# Designing a minibinder against an enterococcal PTS EIIA domain

The surface that this binder covered was a patch of methionine, phenylalanine and histidine side chains, bordered by polar loops and charged residues. It belongs to a PTS EIIA type-1 domain-containing protein from Enterococcus. The structures and binding effects described here were all computed, not measured.

Target sequence: MIFKKDKSIYAPISGDYVALKDVNDTTFSTGLMGAGLAFNPVDQIITSPFNGKVTMFFSTKHALGLKRQDGLEVLIHVGIETVNLQGEGFTQLVQKNDSVKKGVPLLKFDKQYIIDKGLDTTIIMVLTNGADYDLEFSDVKGFINHGDVIGHAKRK

Starting binder, 64 residues: DEELREAAEIFFYAIIKELKKNGVGDDITDKKIEDYYKSISDSDEELLRVLKKLLMLYIIAIFV

Predicted starting complex, target first:
């Protein structure tokens, strides 16, 4: 049996589904950054949504970028205006240019610390070059478990 | 439009400088960045696509 190349996108965190349009920041909610979805997290560790390479890790540690083997680019952003925490409450677990398998821990965040600073903890996931792919998001509503399939992306 | 292209070039390098301060692209040499700019600058569509992407990353690095 020949193993097919996996085009699935896996949930990077457990939590309640949030439609991108409902995120409380117009930078994300208008789709400016690309197609995607968001999560109200119940966990504090972000994991890789696919096999790929870490392409960006912001010095403030609140956001990171990954590239799947077929070129699909994803940005994961923890919270809103969390750039203002200047790395406090975040622990980087991988380095830029690391190869990672799906489910590998990438970033730990202190959810209560973010809440204590008065900031939104929503996890935002956008496909920054998603227009180059045929995207199918799973009919996920309500609670999502870490590692669930949340969609598929096939290069056009 | 020569004035718009000159402004776009200034904007490109200014944003790259800020992104490097924030850990984005800081491992890429000035020469590679210059070569990349030259490879895309003759196409208005490619230049706008790249500038939009850089602006999006800048917003993440500074504002959100």
């Amino acid at each position: 049996m020949i193993f097919k190349k996996d085009k699935s996108i896996y949930a990077p965190i457990s939590g309640d589904y949030v439609a991108l349009k409902d995120v409380n920041d117009t930078t994300f909610s208008t789709g400016l950054m690309g197609a995607g979805l968001a999560f109200n997290p119940v966990d504090q560790i972000i994991t890789s949504p696919f096999n790929g390479k870490v392409t960006m890790f912001f010095s403030t540690k609140h956001a990171l970028g990954l590239k799947r083997q077929d070129g699909l680019e994803v940005l994961i952003h923890v919270g809103i205006e969390t750039v203002n925490l200047q790395g406090e409450g975040f622990t980087q677990l991988v380095q830029k240019n690391d190869s990672v398998k799906k489910g590998v821990p990438l970033l730990k965040f202190d959810k209560q610390y973010i809440i204590d600073k008065g900031l939104d903890t929503t996890i935002i996931m956008v496909l920054t070059n998603g227009a180059d792919y045929d995207l199918e998001f799973s009919d996920v509503k309500g609670f999502i478990n870490h590692g669930d399939v949340i969609g598929h992306a096939k290069r056009k | 439009d020569e004035e718009l292209r000159e402004a776009a070039e200034i904007f490109f390098y200014a944003i790259i400088k800020e992104l490097k301060k924030n850990g984005v692209g800081d491992d890429i040499t000035d020469k590679k960045i210059e070569d990349y700019y030259k490879s895309i600058s003759d196409s208005d569509e490619e230049l706008l696509r790249v500038l939009k992407k850089l602006l999006m990353l800048y917003i993440i690095a500074i504002f959100v």

The starting binder made contact through the end of helix 1, the following loop, helix 3 and its C-terminus. Each new design was built from, and compared with, the best design so far.

## Gly25→Tyr

Gly25→Tyr appeared beneficial to predicted binding. The binder's loop glycine had only grazed the target's Lys96, whereas tyrosine lay against the target's Met56. An aromatic ring suits methionine's polarizable side chain, which may explain the gain. Tyr25 was carried forward.

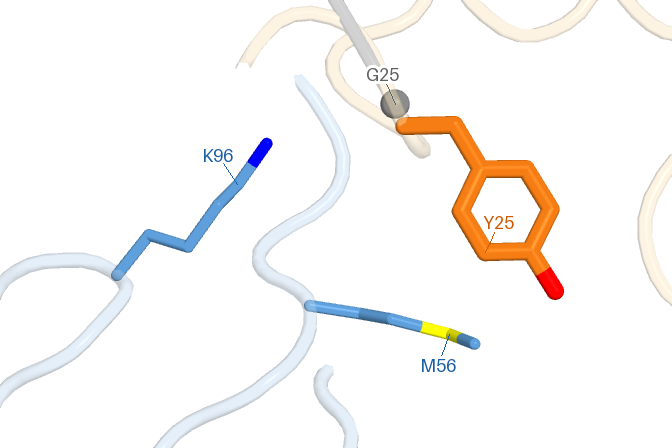
Gly25→Tyr near the target's Met56 and Lys96, with the old side chain gray, the new one orange and target residues blue. Throughout, dashed lines are the polar contacts of just the one model drawn; the text counts only contacts that most of the models share.

## Asp26→Ala and Ala61→Ile

Asp26→Ala with Ala61→Ile probably bound far more loosely, and no reliable pose emerged. The loop's Asp26 had formed a salt bridge with the target's Lys96, and Ala61 in helix 3 had rested on the target's Phe58. Lost charge or added bulk could have been responsible. Both were discarded.

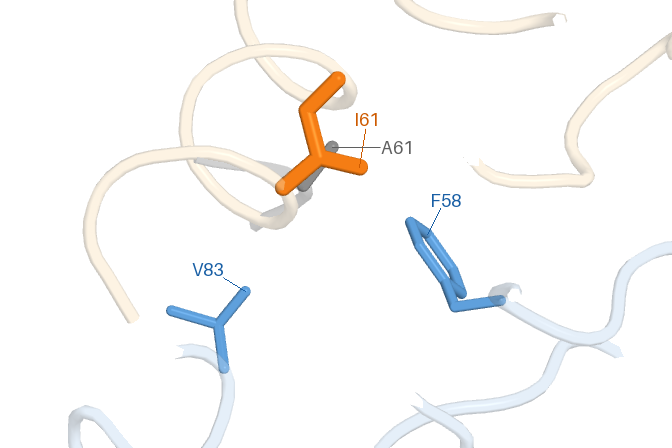
Ala61→Ile with the target's Phe58 and Val83.

## Val24→Gln and Lys53→Arg

Predicted affinity fell sharply following Val24→Gln and Lys53→Arg. Arginine in helix 3 preserved the salt bridge to the target's Glu73. In the loop, however, valine had covered the target's Met56 and Phe58, while polar glutamine only brushed Ser59. Neighboring hydrogen bonds to the target's Ser59 and Lys96 also vanished, making Gln24 the likelier cause. Neither was kept.

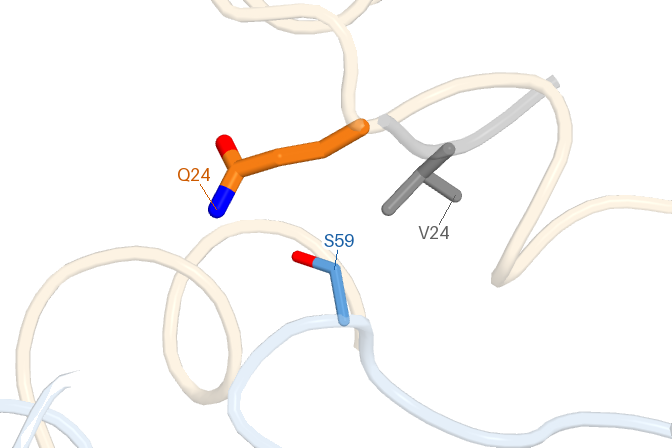
Val24→Gln near the target's Ser59, with the old binder laid onto the new pose.

## Leu57→Val and Ile59→Glu

With Leu57→Val and Ile59→Glu in helix 3, the binder was expected to bind much less readily. Position 57 shifted from the target's Met56 to Phe58, and position 59 from Met33 to Thr27. Valine is shorter and less suited to helices, and glutamate brought charge near a nonpolar patch, so either might have hurt. Both were dropped.

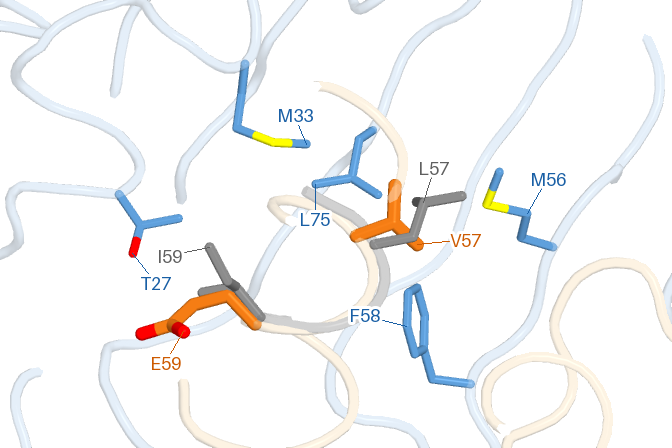
Leu57→Val and Ile59→Glu with the target's Thr27, Met33, Met56, Phe58 and Leu75.

## Gly23→Ser and Tyr25→Glu

Gly23→Ser with Tyr25→Glu produced far looser modelled binding. The backbone bond from Gly23 to the target's Lys96 disappeared, as did the tyrosine's contact with Met56, and both replacements made only glancing contact. Neighbors lost bonds to the target's Ser59, Lys96 and Asn97. The loop may have needed glycine's flexibility, the ring or both, and it was left unchanged.

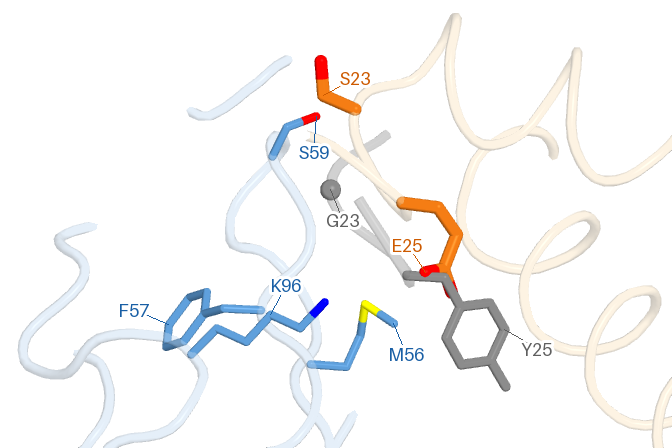
Gly23→Ser and Tyr25→Glu with the target's Met56, Phe57, Ser59 and Lys96.

## Asp27→Asn

Asp27→Asn appeared detrimental to predicted binding. The neutral amide kept this loop position's hydrogen bond to the target's Asn97 but gave up both packing and a salt bridge with Lys96, a plausible cost. This design was set aside.

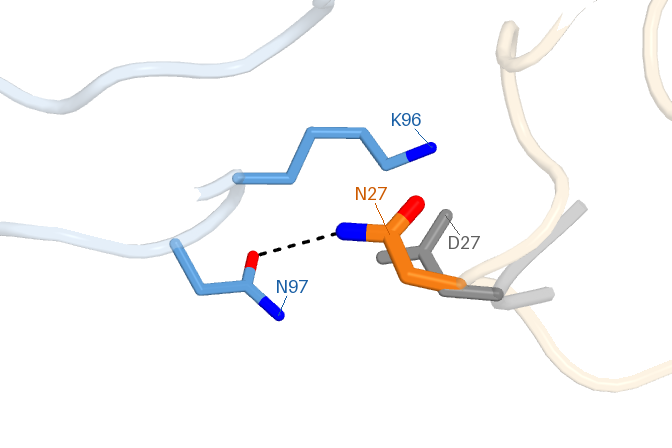
Asp27→Asn with the target's Lys96 and Asn97.

## Lys21→Gln and Asp27→Glu

Lys21→Gln with Asp27→Glu probably bound much more weakly. The binder's position 21 lost only a faint contact with the target's Ser59. Glutamate retained the charge at 27, yet left the target's Lys96 and scarcely reached Asn97, while Gly23 and Tyr25 lost their contacts too. The longer side chain may have displaced the loop. Neither was retained.

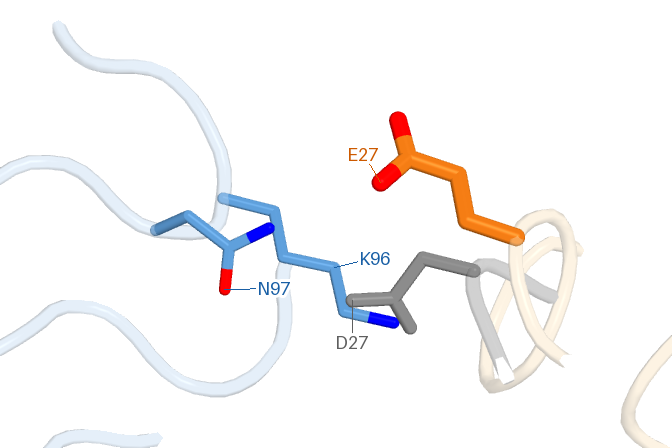
Asp27→Glu with the target's Lys96 and Asn97.

## Ile60→His

Computed affinity dropped steeply after Ile60→His, with no dependable pose. This helix 3 isoleucine had nestled among the target's Met33, Phe58, Leu75 and His77, its backbone bonding to His62. A flat, polar ring presumably fitted that largely hydrophobic site poorly. Isoleucine stayed.

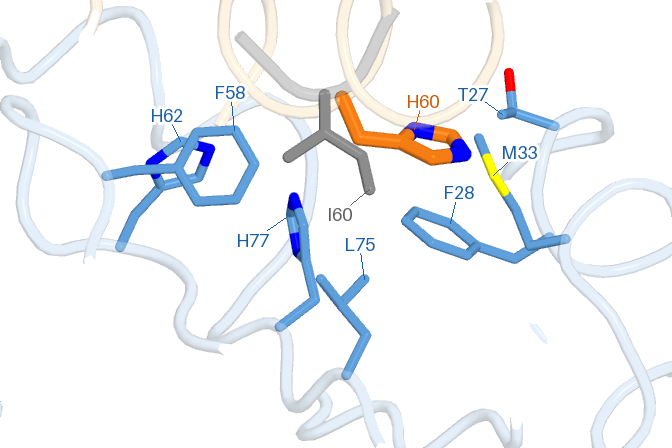
Ile60→His laid onto the earlier pose, amid target residues including Met33, Phe58, His62, Leu75 and His77.

## Asn22→Asp and Val24→Ala

Given Asn22→Asp and Val24→Ala, the binder was predicted to engage the target far less readily. Aspartate, at the end of helix 1, still hydrogen-bonded to the target's Ser59, though the backbone-to-backbone bond was gone. Alanine no longer reached the target's Met56 or Phe58, and Gly23, Tyr25 and Asp26 lost their contacts. Val24 may have anchored the loop, although it was never changed alone. The pair was discarded.

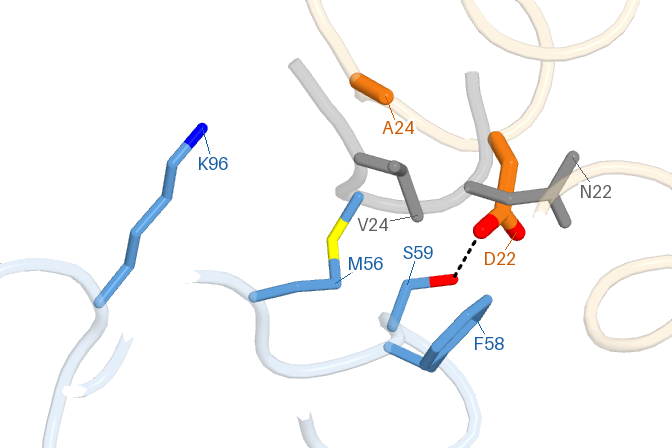
Asn22→Asp and Val24→Ala with the target's Met56, Phe58, Ser59 and Lys96.

## Asn22→His and Asp27→Asn

Asn22→His with Asp27→Asn produced tighter predicted binding. Histidine preserved the backbone-mediated bonds to the target's Ser59. Asn27 lacked the salt bridge but lay against the target's Lys96 and bonded to Asn97. Since Asn27 alone had fared worse, histidine seemed to make the difference, though its unchanged contacts did not explain how. Both were carried forward.

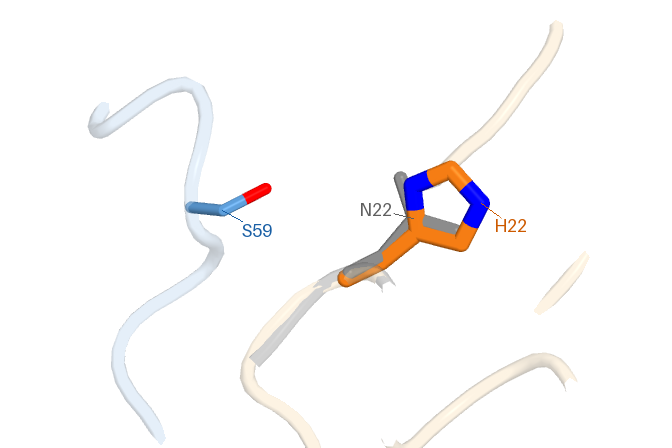
Asn22→His beside the target's Ser59.

## Ile62→Leu and Val64→Asn

Ile62→Leu with Val64→Asn appeared inconsequential for predicted binding. Either residue at 62 merely skimmed the target's Val83. Terminal asparagine traded packing on the target's His77 for hydrogen bonds to Asp25, His77 and Glu81, while keeping the backbone bonds to Glu81, Thr82 and Val83. The new bonds may only have repaid the cost of displacing water. Neither substitution was adopted.

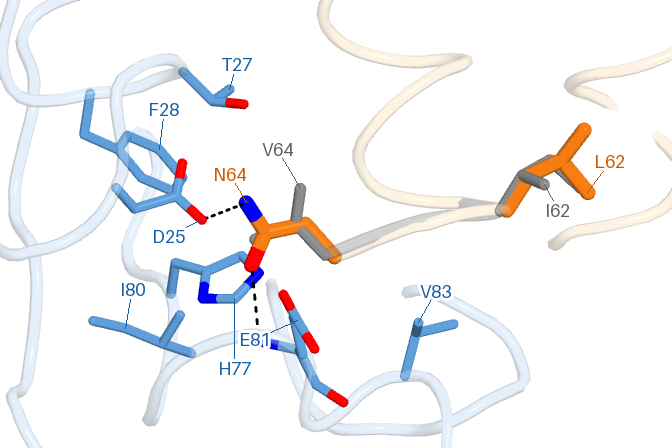
Val64→Asn and Ile62→Leu with target residues including Asp25, His77, Glu81 and Val83.

## Ile59→Met

Ile59→Met was probably indistinguishable in binding from the best design so far. Isoleucine had only grazed the target's Thr27, and methionine made no lasting contact, suggesting a peripheral position. The binder's Val64 meanwhile shifted from the target's His77 to Thr27. Ile59 remained.

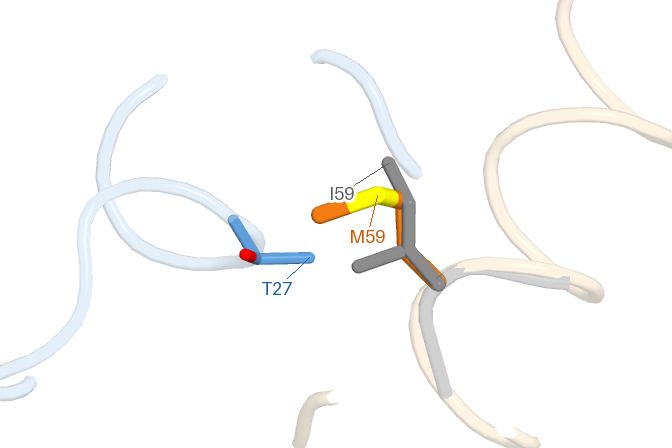
Ile59→Met near the target's Thr27.

## Met56→Gly

Predicted affinity increased following Met56→Gly in the binder's helix 3. Methionine had pressed on the target's Met33, whereas glycine lightly touched Thr27, Leu32 and Met33. Contacts appeared elsewhere: the binder's Lys52 met the target's Leu32, Lys53 met Thr128, and Asn27 bonded to the Thr55 backbone. Removing bulk may have let the helix settle closer, despite glycine's usual cost to helix stability. Gly56 was carried forward.

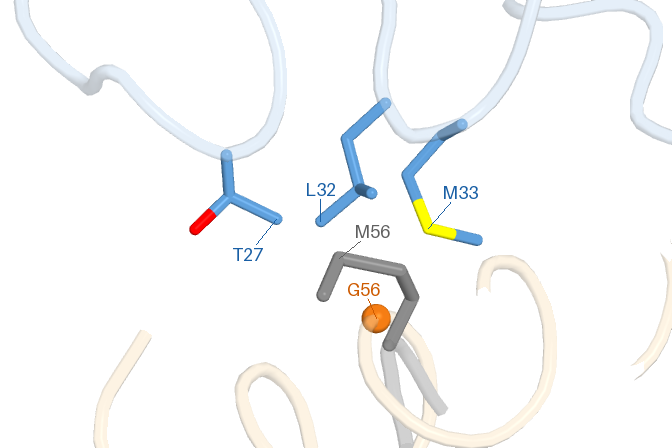
The binder's Met56→Gly with the target's Thr27, Leu32 and Met33.

## Gly56→Phe and Ile60→Gln

With Gly56→Phe and Ile60→Gln, the binder was expected to bind far less readily and had no trustworthy pose. Phenylalanine restored bulk beside the target's Leu32 and Met33, while polar glutamine replaced a residue packed against Phe28, Met33, Phe58 and His77. Either could have unseated the helix, and both were dropped.

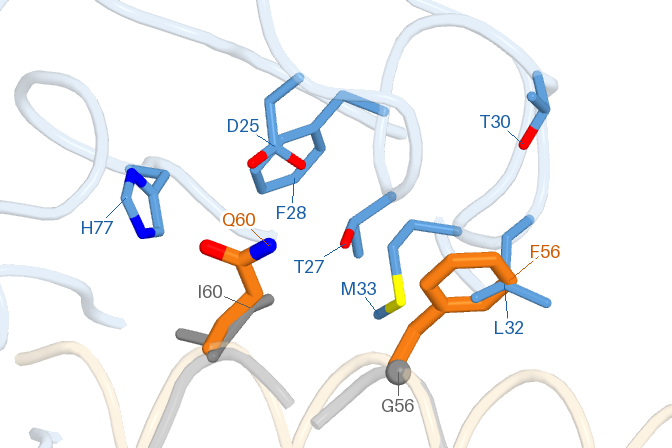
Ile60→Gln and Gly56→Phe laid onto the earlier pose, with target residues including Phe28, Leu32, Met33 and His77.

## Arg49→Lys and Lys53→Asp

Arg49→Lys with Lys53→Asp produced looser modelled binding. These helix 3 positions lost their salt bridges to the target's Asp132 and Glu73, respectively, and their packing on Ala131 and Thr128. Lysine may have lacked arginine's reach, and aspartate put like charges near each other. The binder's Lys52 gained a bond to the target's Leu32 backbone, but Asn27 lost its bond to Thr55. Neither substitution was kept.

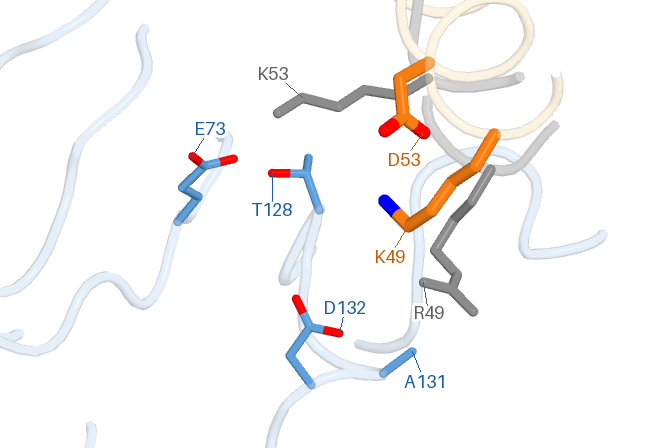
Lys53→Asp and Arg49→Lys with the target's Glu73, Thr128, Ala131 and Asp132.

## Ile60→Val and Val64→Phe

Ile60→Val with Val64→Phe appeared strongly detrimental to predicted binding. The smaller valine kept most contacts but lost the target's Met33. Phenylalanine retained the terminal backbone bonds and packed on the target's acidic Asp25 and Glu81 instead of Asp25 and His77. The binder's Asn27 again lost its bond to Thr55. An underfilled site or an ill-placed ring could explain the decline, and both were discarded.

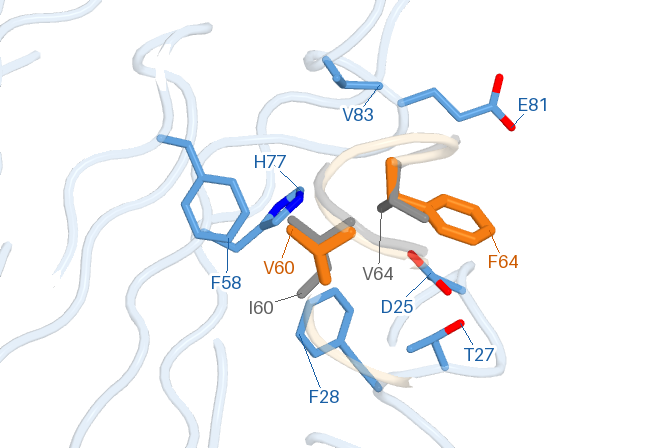
Val64→Phe and Ile60→Val with target residues including Asp25, Phe28, Phe58, His77 and Glu81.

## Leu57→Ala

Leu57→Ala probably bound far more loosely than the best design so far. Leucine had spanned the target's Met33, Met56 and Phe58, while alanine only brushed Met33 and Phe58. The binder's Ile60 gained contact with the target's Leu75, but Asn27 lost its Thr55 bond. Lost hydrophobic burial was the likely cause, so leucine stayed.

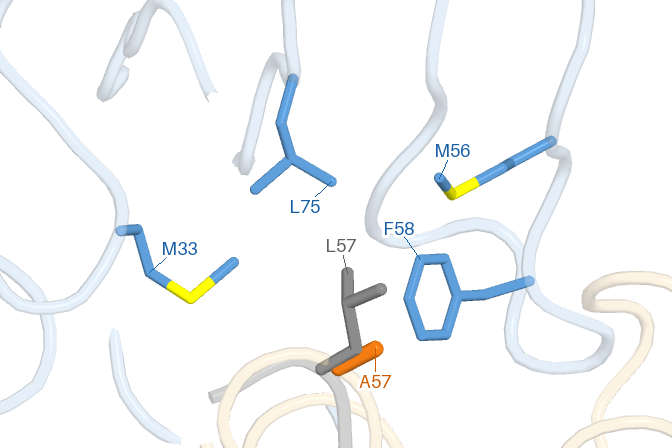
Leu57→Ala with the target's Met33, Met56, Phe58 and Leu75.

## The final design

The best design overall combined Asn22→His, Gly25→Tyr, Asp27→Asn and Met56→Gly. It was predicted to bind far better than the starting binder, with a confidently modelled interface.

Final sequence: DEELREAAEIFFYAIIKELKKHGVYDNITDKKIEDYYKSISDSDEELLRVLKKLLGLYIIAIFV

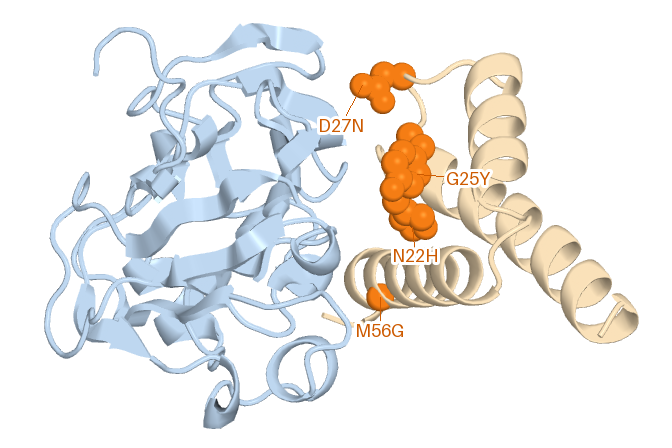
The final complex, with the target pale blue, the binder pale orange and side chains that differ from the start as orange spheres.

## What this target wants from a binder

The predictions favor hydrophobic coverage of the target's Met33, Met56 and Phe58, supplied by the binder's Val24, Tyr25, Leu57 and Ile60, with small Ala61 alongside. They also favor glycine over methionine at the binder's position 56.

Around that center, the preferred binder placed Asp26 against the target's Lys96, Arg49 against Asp132 and Lys53 against Glu73. Backbone bonds from the binder's His22, Gly23 and Val64 held the edges, and Asn27 was favored only in company with His22. Positions 59, 62 and 64 tolerated some change.

The predictions argue most directly against shrinking the binder's Leu57 to alanine or putting histidine at 60. Less certainly, because the substitutions came in pairs, they discourage small or polar residues at 24, replacing Gly23 or Asp26, lengthening 27, bulk at 56, 61 or 64, and acidic residues at 25, 53 or 59.